The target is a YlxR domain-containing protein from Eubacteriales, or possibly one domain of it: MAEKRVPLRMCCVCRRYFPKNELFRVVKTPDGKIFLDDERGKTNGRGAYICKSEQCVAKCAKYKILNRQLGETDEEVYAELKDKI

The starting binder was an antibody Fv: VH: EVQLVESGGGLVQPGGSLRLSCAASGFTVSEYVIHWVRQAPGKGLEWVASILLEYDDISYADSVKGRFTISADTSKNTAYLQMNSLRAEDTAVYYCARSQLFLDEKEDTYYEVIAYWGQGTLVTVSS VL: DIQMTQSPSSLSASVGDRVTITCRASQSISNFLAWYQQKPGKAPKLLIYSASSLQSGVPSRFSGSRSGTDFTLTISSLQPEDFATYYCQQMLTPPWTFGQGTKVEIK

Predicted structure:
Amino acid sequence: MAEKRVPLRMCCVCRRYFPKNELFRVVKTPDGKIFLDDERGKTNGRGAYICKSEQCVAKCAKYKILNRQLGETDEEVYAELKDKI
Amino acid sequence: EVQLVESGGGLVQPGGSLRLSCAASGFTVSEYVIHWVRQAPGKGLEWVASILLEYDDISYADSVKGRFTISADTSKNTAYLQMNSLRAEDTAVYYCARSQLFLDEKEDTYYEVIAYWGQGTLVTVSS
Amino acid sequence: DIQMTQSPSSLSASVGDRVTITCRASQSISNFLAWYQQKPGKAPKLLIYSASSLQSGVPSRFSGSRSGTDFTLTISSLQPEDFATYYCQQMLTPPWTFGQGTKVEIK
Repeated sequence: MAEKRVPLRMCCVCRRYFPKNELFRVVKTPDGKIFLDDERGKTNGRGAYICKSEQCVAKCAKYKILNRQLGETDEEVYAELKDKI
Repeated sequence: EVQLVESGGGLVQPGGSLRLSCAASGFTVSEYVIHWVRQAPGKGLEWVASILLEYDDISYADSVKGRFTISADTSKNTAYLQMNSLRAEDTAVYYCARSQLFLDEKEDTYYEVIAYWGQGTLVTVSS
Repeated sequence: DIQMTQSPSSLSASVGDRVTITCRASQSISNFLAWYQQKPGKAPKLLIYSASSLQSGVPSRFSGSRSGTDFTLTISSLQPEDFATYYCQQMLTPPWTFGQGTKVEIK
């Protein structure tokens, strides 16, 4: 009987792979909205994943990595990531 | 067109030093992971070091830690490998290579793989 | 560290043969495996990434597959330009280890 595994995703900051549930997901929807996804991580759109760690969240904000990955990203998104650590 | 051109290889005595250069064109060197991968004569491929300059991410194989230093200079669009305390077992062709990220839309993630390679520069460490 | 064990170390084949090369990872690496072709005096060339995805410009006679920690590169009908050494590489976690290589020679 095969054991169900949580899918791996690349953290866009450290570029290592983690179970999806150990990452924040920031989503860009088809209409261009960019926001922090909910805990299910299934909002339709392209995702960028960040480790739930102080180091990766800080580095993400420092280098504006979400802007590079998804496009212009409001500072409120980066602030929300910091608040949720 | 993505190109990587290595230079700086040559004959060096054990204990000596050598600096390899990897001139990049068609992309900005700081924005991608740059690797050095070596191949001893008649042997397989061995990863040596990697840098993503933009995020200050550097890593080394255990066999070269403390002796080799990878770096990059964005103004010259060039990566470097400073090799110190060279040993006979460091004799190899040294390739400079660049990663590529491939989007897997189905899995909503990326795969990073070494996709672009230079032609290599030979380093010979011999008395 | 993750070891990658290739088999066979060499093989002889004729043009038109179906060739299979196997790579085994010492632990699970999911699909984070690449295949490279290297001809004498030349740099490696990426063939396959993510275990089974074909790099742009690579002929469709090349394919890759995975069963657990065993990965297979298949050349469905060997061509003269396919005589080379083939390497697998894991890309899950550093150090970015390669297999020892499989030399494909003309019979």

The site was rich in positive charge. Its strands presented Arg9, Arg15, Arg16, Arg25 and Arg46 among Leu8, Met10, Tyr17 and Tyr49, while a helical region supplied Lys59, Tyr63, Ile65 and Arg68. The antibody's CDR-H3 and light chain met the strands, and CDR-H2 reached the helices.

Below, H: and L: mark the antibody's heavy and light chains, each numbered sequentially, and residues without a prefix belong to the target. All structures and binding outcomes here were computed, with none measured at the bench. Each variant was built on and compared with the working design, meaning the best one up to that point.

The first variant, H:Y111I, replaced a CDR-H3 tyrosine that only grazed Tyr17. Predicted binding was essentially unchanged, and the starting design stayed in place. Isoleucine brushed Met10 and Tyr17 without settling against either, so one marginal contact had apparently been traded for another.

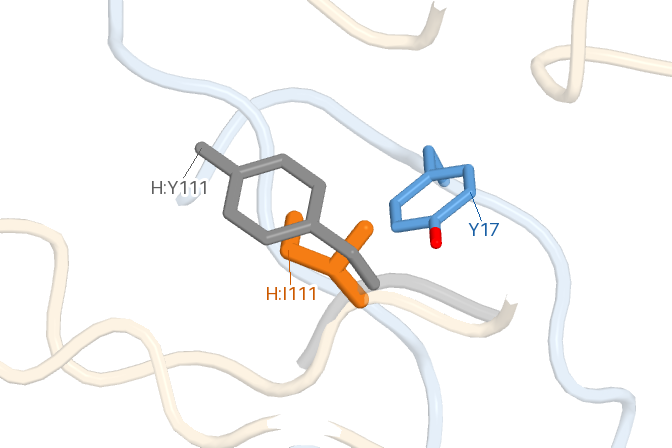
H:Y111I beside Tyr17, with the old side chain in gray, the new one in orange and the target in blue. These views use one predicted model apiece and draw its polar contacts as dashes; only those that persist from model to model count as bonds in the text.

Next, H:L52D, L:L92V and L:P94W changed residues that rested against Arg15, Tyr17 and Arg16, respectively. Predicted affinity fell. H:Asp52 formed a salt bridge with Arg15, and both light-chain replacements kept their partners, but H:Glu112 lost its own bridge to Arg15. The new acid may simply have displaced an existing one, though the loss cannot be assigned to a single mutation.

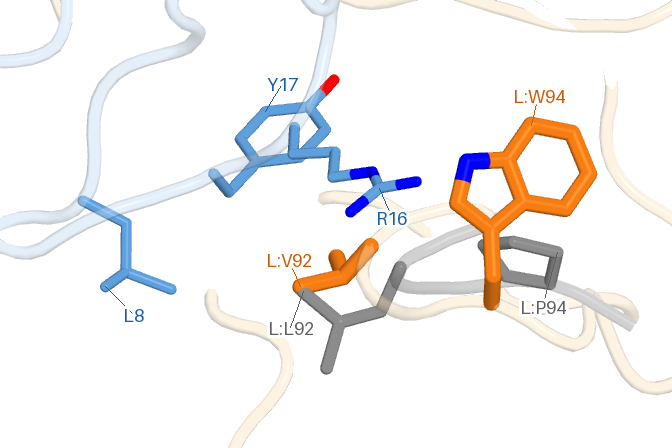
L:L92V and L:P94W with Leu8, Arg16 and Tyr17.

H:D108M altered a well-connected CDR-H3 residue. The aspartate paired with Arg25, hydrogen-bonded to the Gly47 backbone and to Tyr49, and also lay against that tyrosine. The result was a predicted loss. Methionine made only a backbone hydrogen bond to Arg9. This spot probably needs a carboxylate, which can balance a charge and accept hydrogen bonds at once.

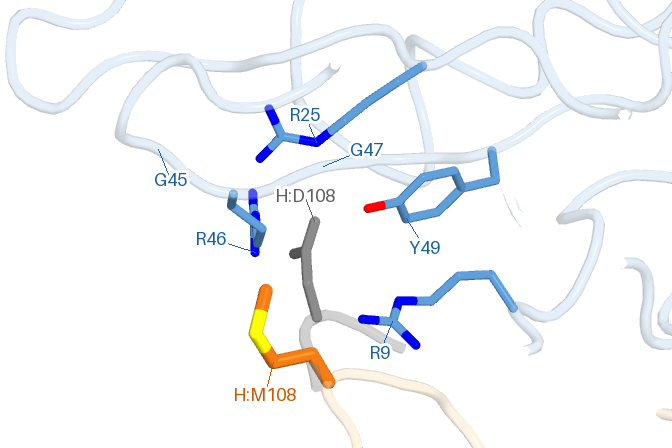
H:D108M with Arg9, Arg25, Gly47 and Tyr49.

In CDR-H2, H:Y55L swapped out a ring that leaned on Tyr63 and Ile65 while its backbone bonded to Lys59. Predicted affinity held about level, and the tyrosine was retained. Leucine preserved those interactions and also reached Val13, suggesting that this patch wants hydrophobic bulk but does not require an aromatic ring.

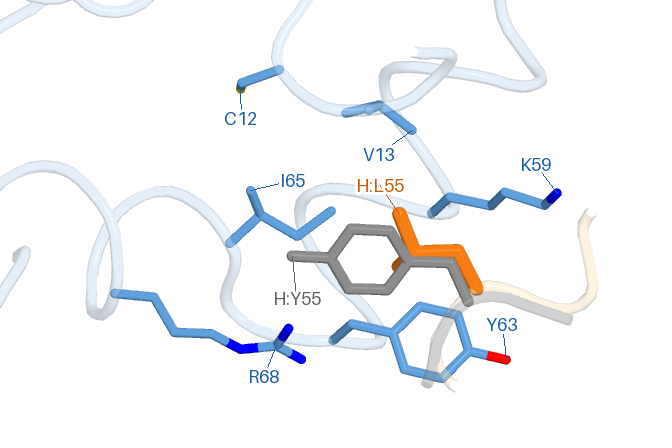
H:Y55L among Val13, Lys59, Tyr63 and Ile65.

H:Y111F removed just the hydroxyl from the tyrosine at the edge of Tyr17. It made no appreciable difference to predicted binding. Phenylalanine skimmed Tyr17 in the same way, so the hydroxyl seemed to contribute little.

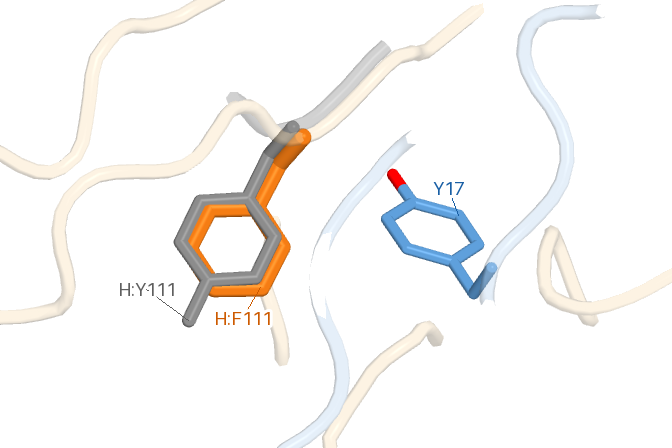
H:Y111F next to Tyr17.

H:E54D shortened the CDR-H2 acid that formed a salt bridge with Arg68. Predicted affinity rose, and this variant became the working design. Aspartate kept the bridge and also nestled against the arginine. With one methylene fewer, it plausibly held the pair closer and had less flexibility to give up on binding. L:Trp96 lost touch with Arg16, but that had happened in every variant up to here, whatever the outcome.

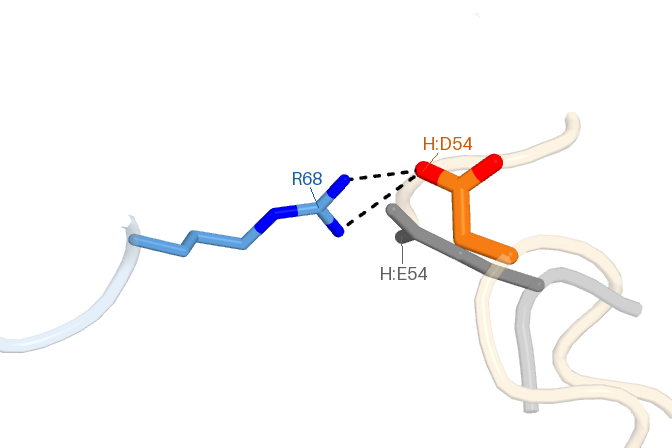
H:E54D facing Arg68.

Then came H:L52Q, L:M91I and L:L92P. H:Leu52 lay against Arg15, and in CDR-L3, L:Leu92 contacted Tyr17 while L:Met91 hardly reached it. Predicted binding was greatly reduced. All three new residues touched those partners, and some contacts appeared elsewhere, but H:Asp108 lost its links to Arg25 and Gly47, and H:Leu101 left Met10. Proline's constrained backbone may have reshaped CDR-L3 and disturbed the neighbouring CDR-H3, although its effect was not isolated.

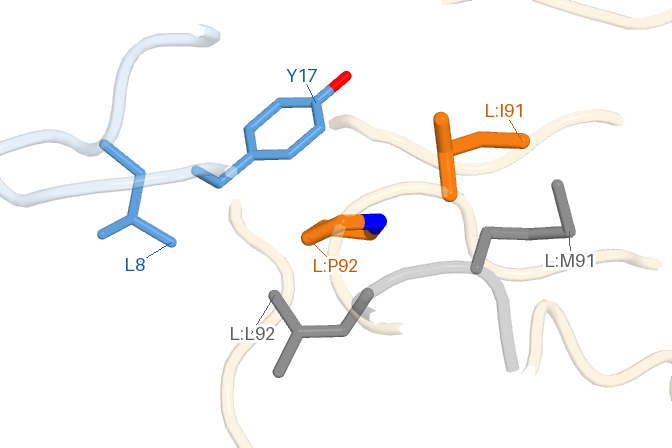
L:L92P and L:M91I near Leu8 and Tyr17.

Another variant combined H:L52I, H:L103K and L:F32L. The original residues sat against Arg15, at the fringe of Arg46 and against Tyr17, in that order. Predicted binding stayed about the same, so none was adopted. H:Ile52 had a weaker hold on Arg15, H:Lys103 brought a positive charge close to Arg46, and L:Leu32 maintained the Tyr17 contact. H:Asp57 also gained a salt bridge to Arg15. Favourable and unfavourable changes may have cancelled.

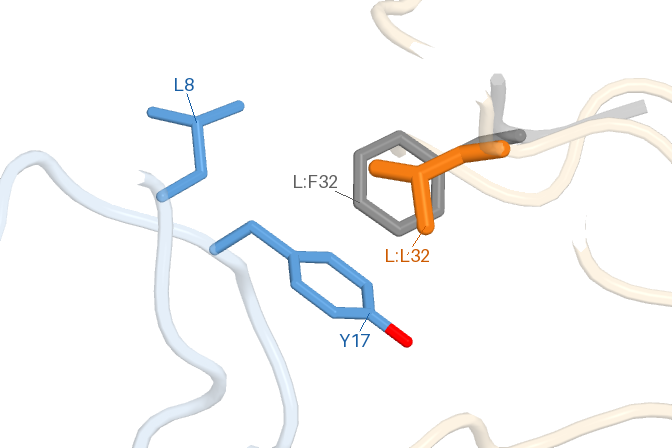
L:F32L, one of three mutations in this variant, with Leu8 and Tyr17.

H:D54E, H:Y110T and L:P94Y restored the longer acid at Arg68, shrank a tyrosine that touched Met10 and bonded through its backbone to Tyr17, and replaced the proline against Arg16. The predicted loss was large. H:Thr110 kept both interactions and L:Tyr94 added a hydrogen bond to Arg15, but H:Glu54 lost the snug fit against Arg68. The H:Glu107 bridge to Arg9 and the H:Thr109 bond to Met10 also disappeared. Undoing the earlier gain probably explained part of the drop, with the rest unresolved.

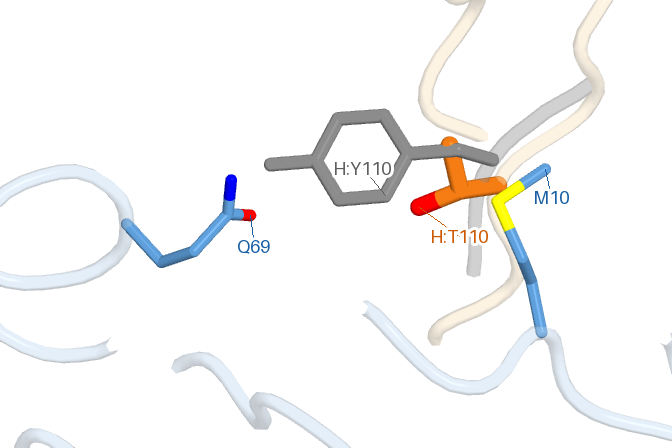
H:Y110T, one of three mutations in this variant, with Met10 and Gln69.

H:Y55K, H:L103F and H:E112D changed the tyrosine on the helical patch, the leucine near Arg46, and the glutamate that bridged to Arg15 and made a backbone bond to Tyr17. Predicted affinity fell sharply. H:Asp112 preserved both links and H:Phe103 settled against Arg46. H:Lys55, however, gave up Tyr63 and Arg68 and placed its charge near Arg15, while H:Asp54 loosened against Arg68. Repulsion and poorer hydrophobic coverage make the lysine the likeliest cause.

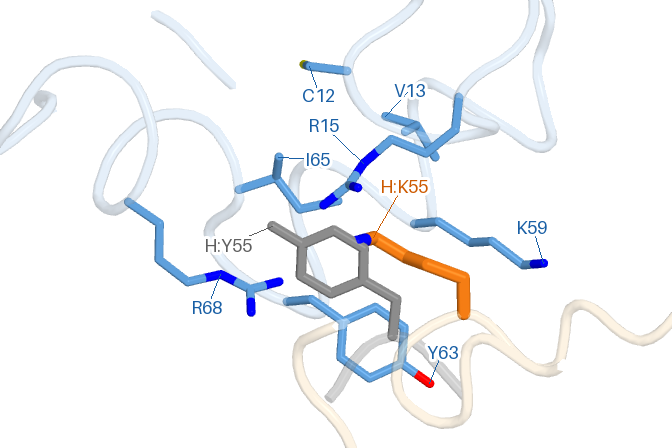
H:Y55K with Val13, Arg15, Lys59, Tyr63, Ile65 and Arg68.

L:F32L was then tried alone, replacing the CDR-L1 ring that rested on Tyr17. Predicted binding was improved, and the mutation joined H:E54D in the working design. Leucine still met Tyr17, and H:Asp57 again picked up Arg15. The smaller side chain may have let the two proteins seat more comfortably. The result also suggests that H:L52I, H:L103K or both had masked this benefit earlier.

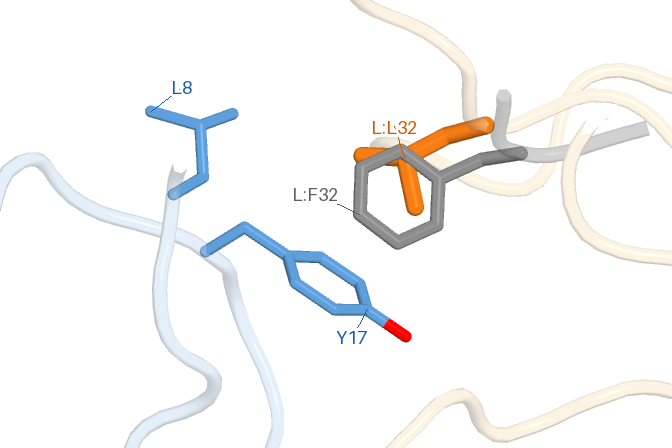
L:F32L with Leu8 and Tyr17.

H:Y111R revisited a tyrosine that by now lay properly against Tyr17. This time predicted affinity fell. Arginine made only glancing contact with Leu8 and Tyr17, and H:Asp54 no longer nestled against Arg68. Since isoleucine and phenylalanine had been tolerated in the starting design, the position seems to prefer an uncharged, hydrophobic residue, as might be expected beside such a basic surface.

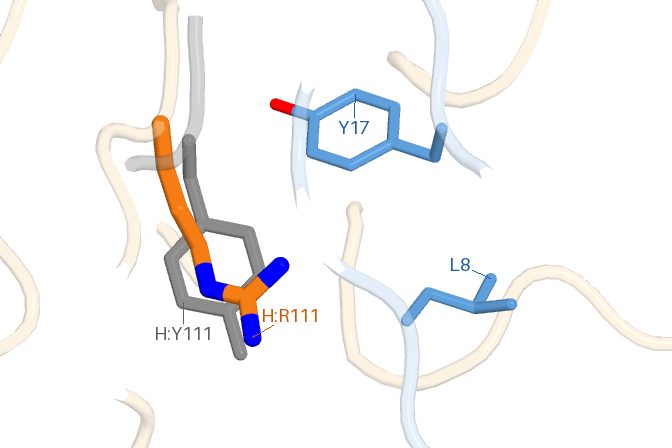
H:Y111R near Leu8 and Tyr17.

The next variant carried H:E31S and H:V33N in CDR-H1, along with H:E112L. H:Glu31 had no consistent partner, H:Val33 brushed Arg15, and H:Glu112 linked to Arg15 and Tyr17. Predicted binding was roughly unchanged, and the set was left behind. H:Ser31 made a backbone bond to Arg68, H:Asn33 hydrogen-bonded to Arg15, and H:Leu112 lay along Arg15 while keeping the Tyr17 bond. These contacts may have offset the salt bridges lost from H:Glu112 and H:Asp57.

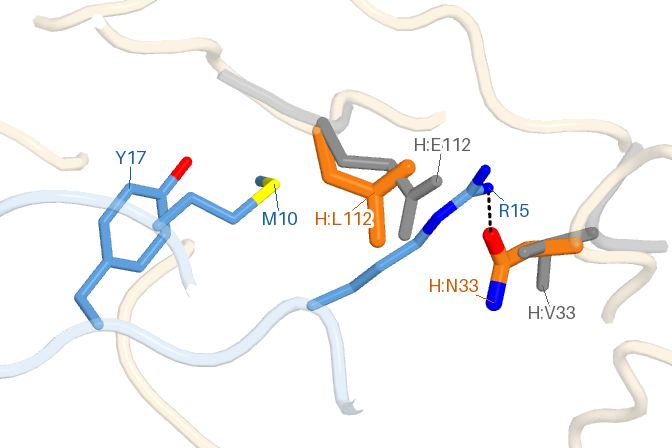
H:E112L and H:V33N around Met10, Arg15 and Tyr17.

H:Y110F, L:L32P and L:P94Y altered residues in contact with Met10, Tyr17 and Arg16, respectively. A large predicted loss followed. L:Pro32 still reached Tyr17, but H:Phe110 and L:Tyr94 only skimmed the target. Adding a proline to one light-chain loop and removing one from another could have changed both shapes. Every variant with an aromatic replacement for L:Pro94 had now lost ground, though always alongside other mutations.

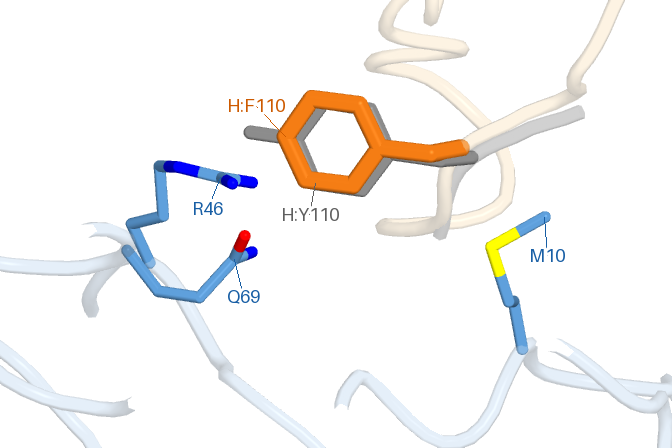
H:Y110F, one of three mutations in this variant, with Met10, Arg46 and Gln69.

H:L103Y, H:T109S and H:Y110T all fell within CDR-H3. H:Leu103 had no lasting contact, H:Thr109 touched Arg9 and hydrogen-bonded to the Met10 backbone, and H:Tyr110 rested on Met10. Together they gave a predicted gain and entered the working design.

H:Tyr103 lay against Arg46, a natural pairing of an aromatic ring with arginine. H:Ser109 and H:Thr110 stayed on Arg9 and Met10, though the serine lacked the old hydrogen bond. H:Asp108 gained a backbone bond to Arg9 and H:Glu112 reached Met10, while H:Leu101 left Met10 and H:Glu107 lost its bridge to Arg9. The loop seems to have resettled, and no single mutation can take the credit. H:Y110T had, after all, also been part of a large predicted loss.

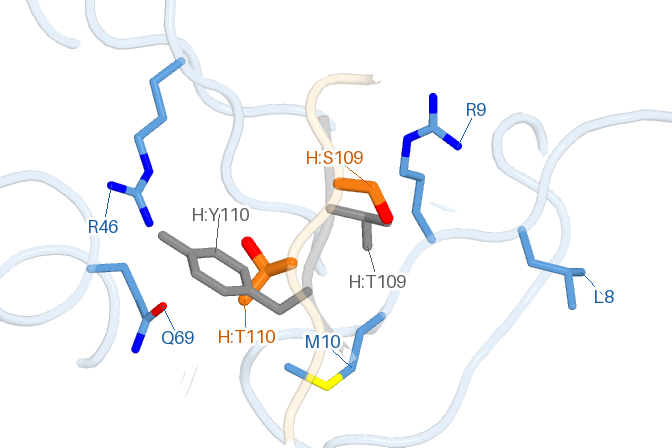
H:Y110T and H:T109S with Leu8, Arg9, Met10, Arg46 and Gln69.

H:E31D shortened a CDR-H1 glutamate that sat just within reach of Arg68. Predicted affinity hardly moved, and the glutamate stayed. Aspartate did form a salt bridge with Arg68, but H:Asp54 already served that arginine, so a second acid may have had little to add.

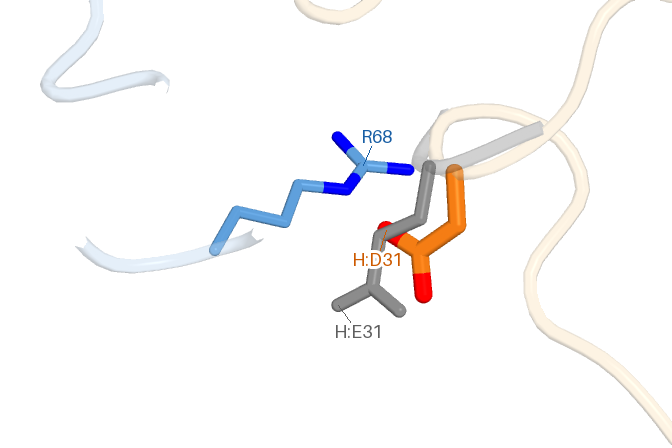
H:E31D beside Arg68.

H:D54E, H:D57Y and H:E107S changed three acids: the partner of Arg68, the aspartate bridging Arg15 and Lys59, and a glutamate whose backbone bonded to Arg9. Predicted binding was reduced. H:Ser107 kept the backbone bond, but H:Glu54 again lost the close fit to Arg68. H:Tyr57 traded its predecessor's salt bridges for contact with Val13, Cys14 and Lys59, and neighbouring contacts around Arg15 were reshuffled. Weaker charge pairing and the longer acid are both plausible contributors.

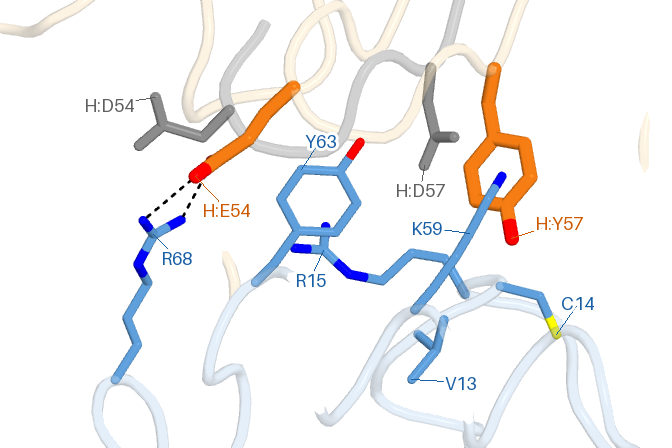
H:D57Y and H:D54E with Val13, Cys14, Arg15, Lys59, Tyr63 and Arg68.

The best design overall carried H:E54D, H:L103Y, H:T109S, H:Y110T and L:F32L. Its predicted binding was greatly improved over the start, and its interface was modelled with confidence, although framework residue L:Arg66 sat near the like-charged Arg5.

Its sequence was: VH: EVQLVESGGGLVQPGGSLRLSCAASGFTVSEYVIHWVRQAPGKGLEWVASILLDYDDISYADSVKGRFTISADTSKNTAYLQMNSLRAEDTAVYYCARSQLFYDEKEDSTYEVIAYWGQGTLVTVSS VL: DIQMTQSPSSLSASVGDRVTITCRASQSISNLLAWYQQKPGKAPKLLIYSASSLQSGVPSRFSGSRSGTDFTLTISSLQPEDFATYYCQQMLTPPWTFGQGTKVEIK

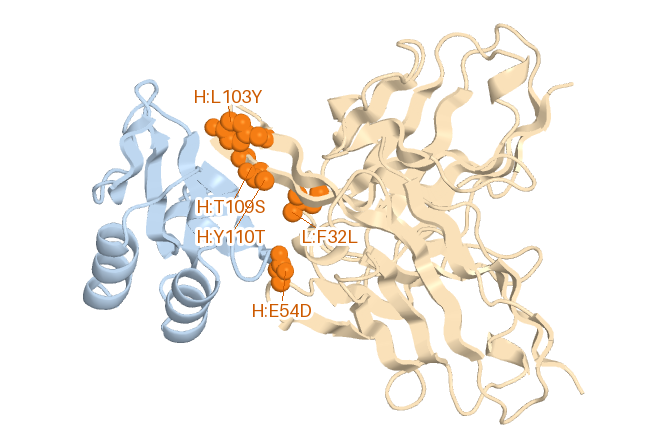
The final complex, with the target in pale blue, the binder in pale orange and the side chains that differ from the start as orange spheres.

For this target, the predictions favour well-placed acids supported by hydrophobic contacts. The clearest cases are H:Asp108, which ties together Arg25, Gly47 and Tyr49, and H:Asp54, which suits Arg68 better than glutamate does. H:Asp57 and H:Glu112 complete the charge pairing at Lys59 and Arg15, although one variant did without those bridges at little predicted cost.

Among the uncharged positions, the predictions favour tyrosine or leucine at H:55 for Tyr63 and Ile65, leucine over phenylalanine at L:32 for Tyr17, and a hydrophobic residue at H:111. In CDR-H3, H:Tyr103 against Arg46 and the small H:Ser109 and H:Thr110 along Arg9 and Met10 are supported as a set.

The main thing to avoid is new positive charge at the interface, since no variant that added it gave a predicted gain. On weaker evidence from combined mutations, the predictions also discourage new prolines in the light-chain loops and bulky rings in place of L:Pro94. Extra acids aimed at arginines that already had a partner brought no predicted benefit, so refining an existing pair looks more promising than adding another.